# Side-chain swaps in a minibinder against a Streptomyces DUF4352 protein

The target was a DUF4352 domain-containing protein from Streptomyces.

Target sequence: MDTIHRPRAHRAGRRLAVYLAVASMLTLGSTATAGAVQHVAGRPTLTWGETRTYDDGLQVTVARPTAFTPSATSAGHRSGHQAVAWKITLKNPTGEPFETALVAVYAKYGQAGEQAERVFDTAKAIGSGFEGSVGPGRSATATYVFDIPKAGTDLLDLEVVPHVITHDGAHWTGPLSPRTGRG

Starting minibinder sequence: SPREYLLKQEILRLMKIYLKENGSVDEEDRDRIVAEAKKNGYSDEEIEKVLKEIAELVEKALQ

The two are predicted to dock like this:
Amino acid sequence: MDTIHRPRAHRAGRRLAVYLAVASMLTLGSTATAGAVQHVAGRPTLTWGETRTYDDGLQVTVARPTAFTPSATSAGHRSGHQAVAWKITLKNPTGEPFETALVAVYAKYGQAGEQAERVFDTAKAIGSGFEGSVGPGRSATATYVFDIPKAGTDLLDLEVVPHVITHDGAHWTGPLSPRTGRG
Amino acid sequence: SPREYLLKQEILRLMKIYLKENGSVDEEDRDRIVAEAKKNGYSDEEIEKVLKEIAELVEKALQ
């Protein structure tokens, strides 16, 4: 019979020697393979419109991206590039609010997986993305815009990390247009 | 502000890397995050503000 107290977990959590790292318990215990186009056996990356369901019940869906035309006052858009908008939905079927302040979203393009820059466009209501919390049983959708060289739009990779501390990132991949180049 | 958002995203990216590689973000890792942000032109005040915000969010997540 081993009813010994568990001193390690509670003392470390209260003392928080490094606020940024305390989730070392179980959230990140293994080396994650993050290839922009690498597929793990039996569990490839998702395609547009598919849903990742996490062990805690949180669901993340990334809709098919669309071409976005930035306003004249946008930030992060370069002439000759294609701005691309993604709608991301978080569905929280749990009984607890899901806080979105530590959501991270990254876009990569091309075979080399180059990282795209964010586009902000106040005139078109494109800001930081998710805000506040997603209440129990509720969903929220946010739009994220990234700037992509036109040659890179044939292979896009969007990573969504629902919570940097508690959730692994998931990847959705595909082209901007399913029929680009017919002709 | 877009500038503070971008700083936060970069810090979160590095935190994710260190959490995956080391299981934690220790004091040395924090110093590397600060050094990288300074190299990218962020001021000490901007970095401290964003790190404090992130630390408060992490603390809430662990309650």

Every structure and every effect on binding described here came from computation rather than measurement.

## Helix 1 and the adjoining loop

Alanine in place of the binder's Met15 was predicted to weaken binding greatly relative to the starting design, which remained the template. Met15, on helix 1, had only grazed target Ile165, and alanine brushed target Leu20 in a shifted pose. Such light contacts did not explain so large a loss, although methionine's bulk may have helped seat the helix.

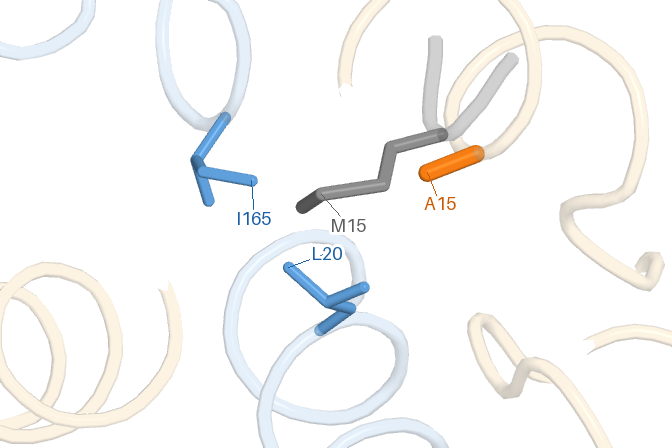
Alanine (orange) in place of binder Met15 (gray), with target Leu20 and Ile165 in blue. Each close-up shows one of several predicted models, with close polar atoms joined by dashes; some don't hold up in repeat predictions, and the text doesn't count them.

Lysine in place of binder Leu12 weakened predicted binding. Leucine had rested against target Leu102 and Val164. Lysine kept those partners, reached target Ala104 and hydrogen-bonded to the backbone of Ala101 and Val103. However, the binder moved, its Leu6 left target Phe120, and its Lys8 lost a hydrogen bond to the Ala101 backbone. The new bonds apparently did not repay placing a charge on a nonpolar patch.

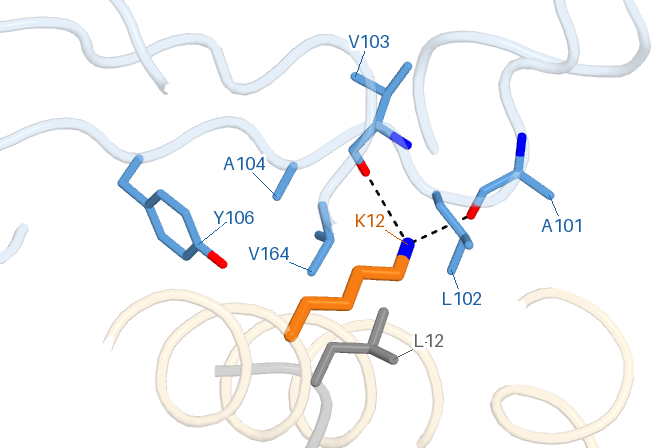
Lysine in place of binder Leu12, with target Ala101, Leu102, Val103, Ala104 and Val164.

With arginine in place of Asp26, in a binder loop, predicted binding was essentially unchanged. Neither residue made lasting contact with the target. As the pose altered, binder Lys16 traded target Val161 for Val164 and hydrogen-bonded to the backbone of Val164 and His167, to no net advantage. The swap was not kept.

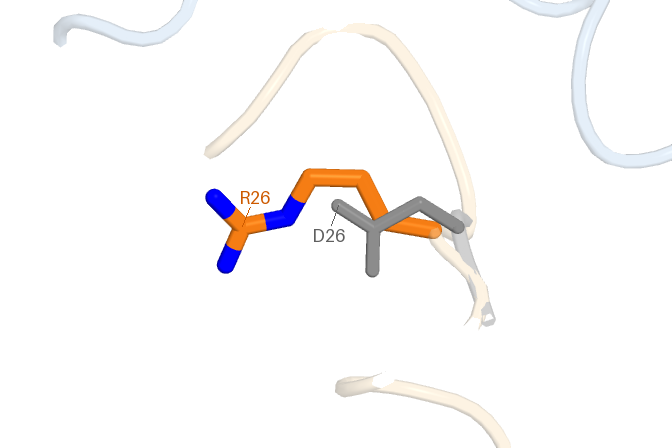
Arginine in place of binder Asp26, with the old binder overlaid on the new pose and no target residue near enough to draw.

A mutant with serine in place of binder Pro2 was predicted to bind more weakly. Both residues touched target Phe120, although the pose changed and binder Lys16 gained contact with target Val164. Proline's rigid, nonpolar ring probably suited the aromatic surface better than a small hydroxyl-bearing side chain did.

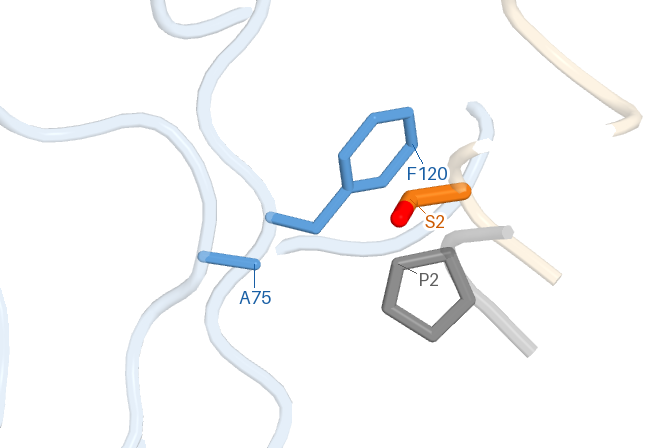
Serine in place of binder Pro2, with target Ala75 and Phe120.

## Helix 3

Phenylalanine in place of binder Glu59 was predicted to weaken binding. The pose moved, but neither side chain engaged the target consistently, so the contacts left the result unexplained.

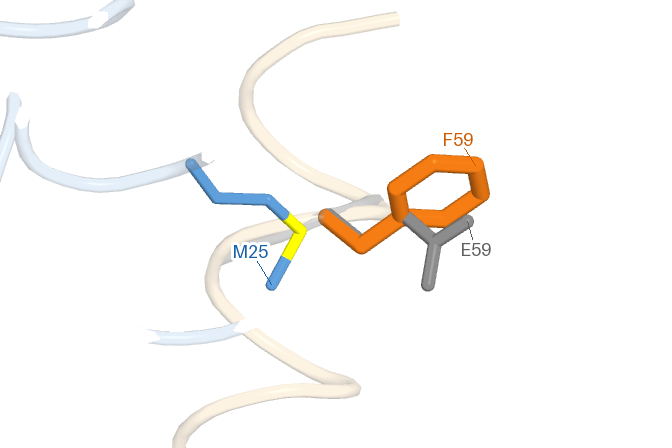
Phenylalanine in place of binder Glu59, with target Met25 and the old binder overlaid on the new pose.

Arginine in place of binder Leu57 was predicted to strengthen binding, and this mutant became the template. Like leucine, arginine lay against target Ala101 and Leu102, though in an adjusted pose. With the partners unchanged, the cause was uncertain, but a larger side chain may have covered this target loop better.

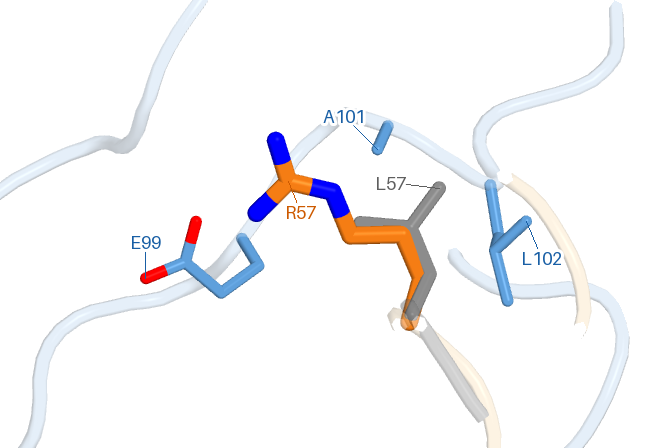
Arginine in place of binder Leu57, with target Glu99, Ala101 and Leu102 and the old binder overlaid on the new pose.

On the new template, isoleucine in place of Glu48 sharply weakened predicted binding. Glutamate had leaned on Tyr19 in the target's N-terminal segment, whereas isoleucine met Val18 and Val22. The complex rearranged, bringing binder Gly23, Ser24 and Val25 against target Thr33, Gly29 and Leu28, respectively. Meanwhile, binder Leu6 lost target Arg118, and binder Ala55 lost target Val22. The added hydrophobic side chain may have drawn that segment into a less favorable arrangement.

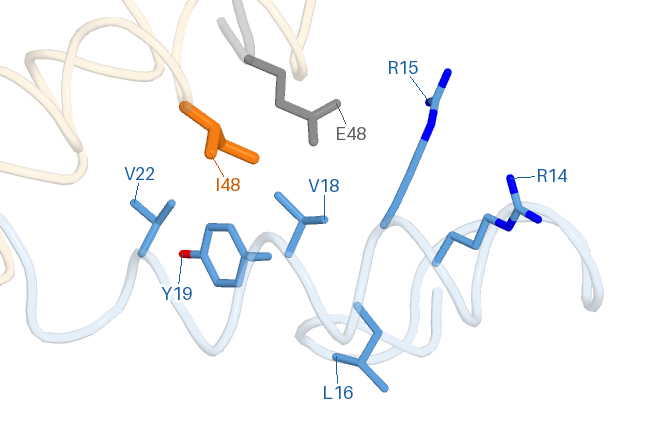
Isoleucine in place of binder Glu48, with target residues including Val18, Tyr19 and Val22.

Methionine in place of binder Leu51 made little difference to predicted binding and was not carried forward. Despite a change in pose, neither of these similarly nonpolar residues held a stable contact with the target.

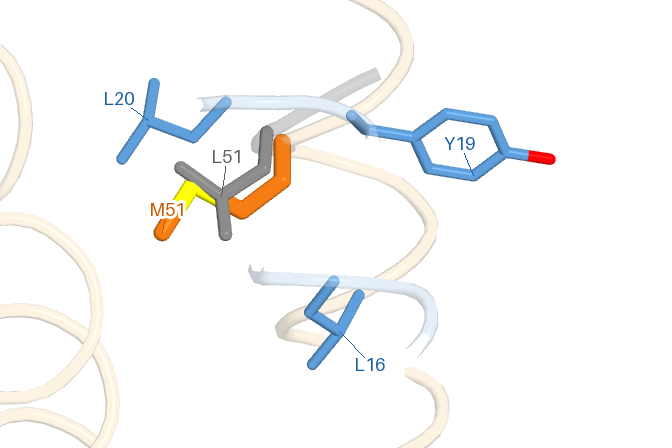
Methionine in place of binder Leu51, with target Leu16, Tyr19 and Leu20.

## The loop and the face of helix 1

Glutamine in place of binder Asp26 left predicted binding about level, and the template stood. Glutamine just skimmed target Leu26, where aspartate had lacked a regular partner. Acidic, basic and neutral residues had thus fared alike, suggesting that charge mattered little here.

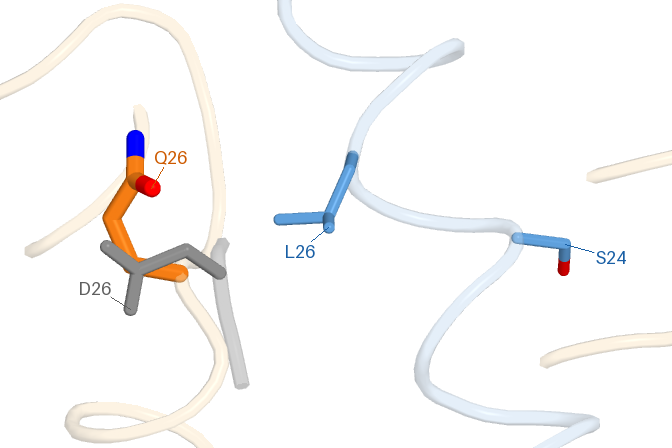
Glutamine in place of binder Asp26, with target Ser24 and Leu26.

Glycine in place of binder Leu12 was predicted to weaken binding severely. The mutant could not be placed reliably on the target, so its contacts were unknown. Glycine removed the side chain that had covered target Leu102 and Val164, and its flexibility may also have loosened the helix.

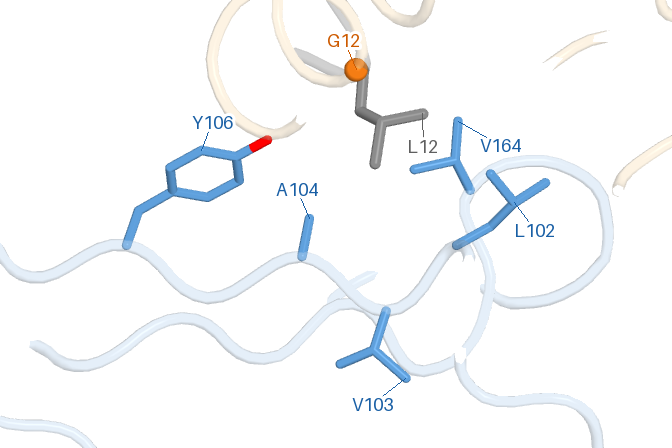
Glycine in place of binder Leu12, superimposed on the template's pose, with target Leu102, Ala104 and Val164.

Predicted binding weakened with aspartate in place of binder Tyr5. Tyrosine had hydrogen-bonded to target Arg118 while lying against Arg118, Phe120 and Ser128. Aspartate still touched Phe120 and Ser128 and hydrogen-bonded to the serine, but it lost Arg118 despite their opposite charges. Reach and aromatic surface seemed to matter more than charge complementarity.

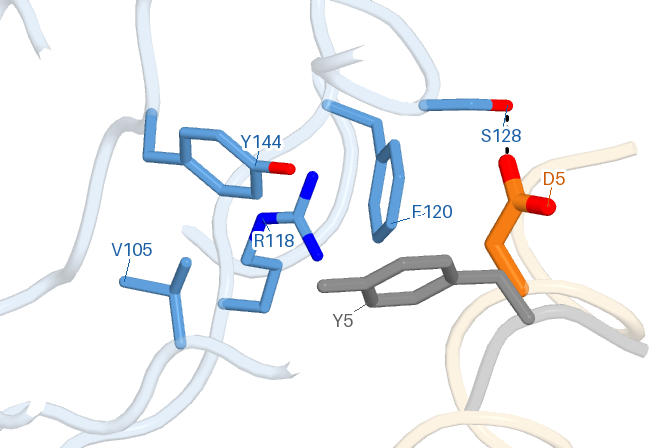
Aspartate in place of binder Tyr5, with target Arg118, Phe120 and Ser128.

Tyrosine in place of binder Leu6 caused a large drop in predicted binding. It preserved leucine's contacts with target Arg118 and Phe120 and added a hydrogen bond to the Arg118 backbone, while binder Arg57 gained a salt bridge to target Glu99. However, binder Gln9 lost its contact with target Ala104 and its hydrogen bonds to the backbone of Val103 and Val105. The bulkier ring plausibly eased the helix away from that strand, costing more than the new bonds supplied.

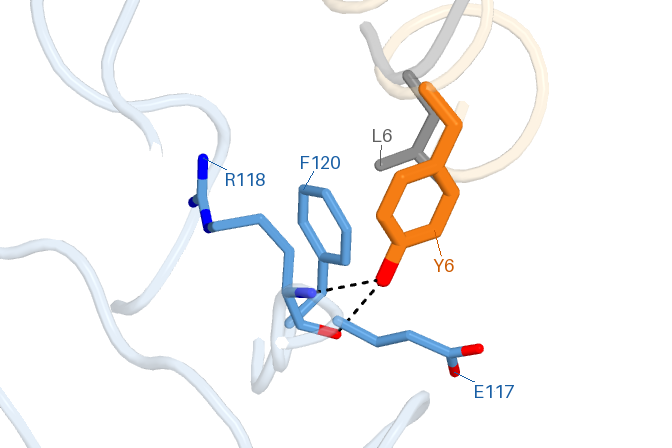
Tyrosine in place of binder Leu6, with target Glu117, Arg118 and Phe120.

Glutamate in place of binder Leu12 was predicted to weaken binding greatly. No trustworthy pose emerged to show what replaced leucine's contacts with target Leu102 and Val164. Together with lysine and glycine, the result suggested a need for nonpolar bulk, which lysine's longer hydrocarbon stem may have partly met.

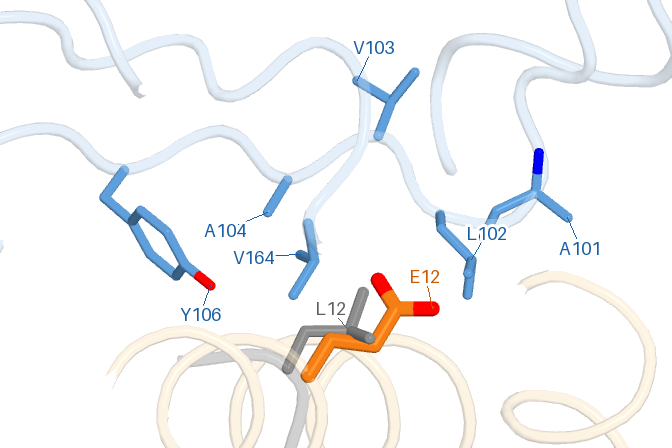
Glutamate in place of binder Leu12, superimposed on the template's pose, with target Leu102, Ala104 and Val164.

## The C-terminal parts of helices 3 and 1

Phenylalanine in place of binder Arg57 strengthened predicted binding, and the mutant was adopted as the template. In a shifted pose, the ring retained target Ala101 and Leu102 and also lay against Glu99. Positive charge was evidently dispensable, even beside a glutamate. The progression from leucine through arginine to phenylalanine suggested that this loop favored a broad packing surface.

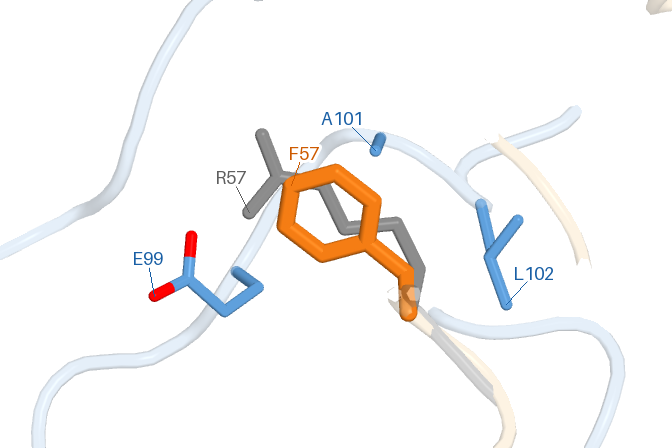
Phenylalanine in place of binder Arg57, with target Glu99, Ala101 and Leu102 and the old binder overlaid on the new pose.

Leucine in place of binder Lys20 had no appreciable effect on predicted binding and was not retained. The binder repositioned, but this helix 1 site had no persistent target partner before or after the swap.

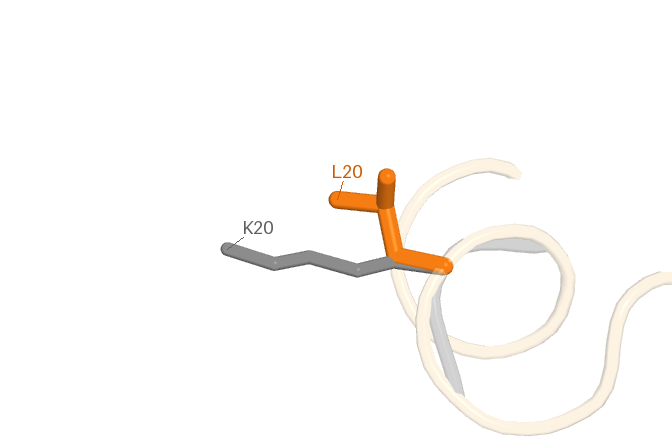
Leucine in place of binder Lys20, with the old binder overlaid on the new pose and no target residue near enough to draw.

## The interface as a whole

The best design differed from the start only by phenylalanine in place of Leu57. It was predicted to bind far more strongly, and its interface was modelled with confidence.

Final minibinder sequence: SPREYLLKQEILRLMKIYLKENGSVDEEDRDRIVAEAKKNGYSDEEIEKVLKEIAEFVEKALQ

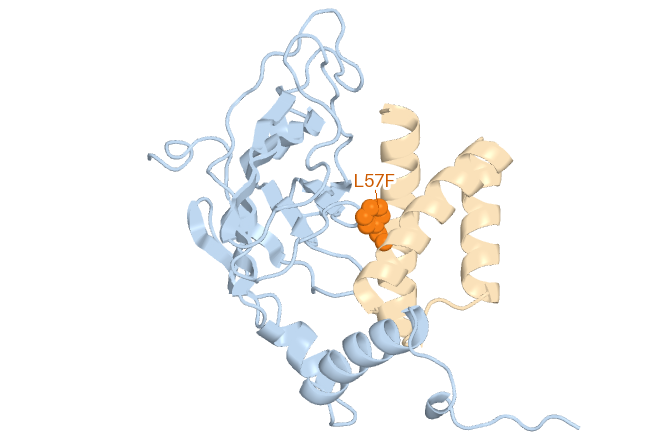
The final complex, with the target in pale blue, the binder in pale orange and binder Phe57 as orange spheres.

The predictions favored a binder that laid helix 1 across the target's strands and neighboring loops. Near target Phe120 and Arg118, they preferred proline at binder position 2, aromatic tyrosine at 5 and compact, nonpolar leucine at 6. Further along, they favored hydrophobic Leu12 over target Leu102, Ala104 and Val164, with Met15 also on Val164. Binder Lys8 and Gln9 hydrogen-bonded to the target backbone, Arg13 met target Tyr106, and Lys16 formed a salt bridge with target Glu159, although none of these was swapped.

On helix 3, the predictions favored a broad aromatic side chain at position 57, against target Glu99, Ala101 and Leu102. Around it, the untested binder residues Ile54, Val58 and Lys60 contacted target Leu102, Ile165 and Glu99, respectively. The swaps tried at binder positions 20, 26 and 51 offered no predicted gain. The predictions argued against charge or glycine at 12, small replacements at 2, 5 and 15, and a bulky ring at 6. They also disfavored hydrophobic replacements for binder Glu48 and Glu59, even though both lay outside the final interface.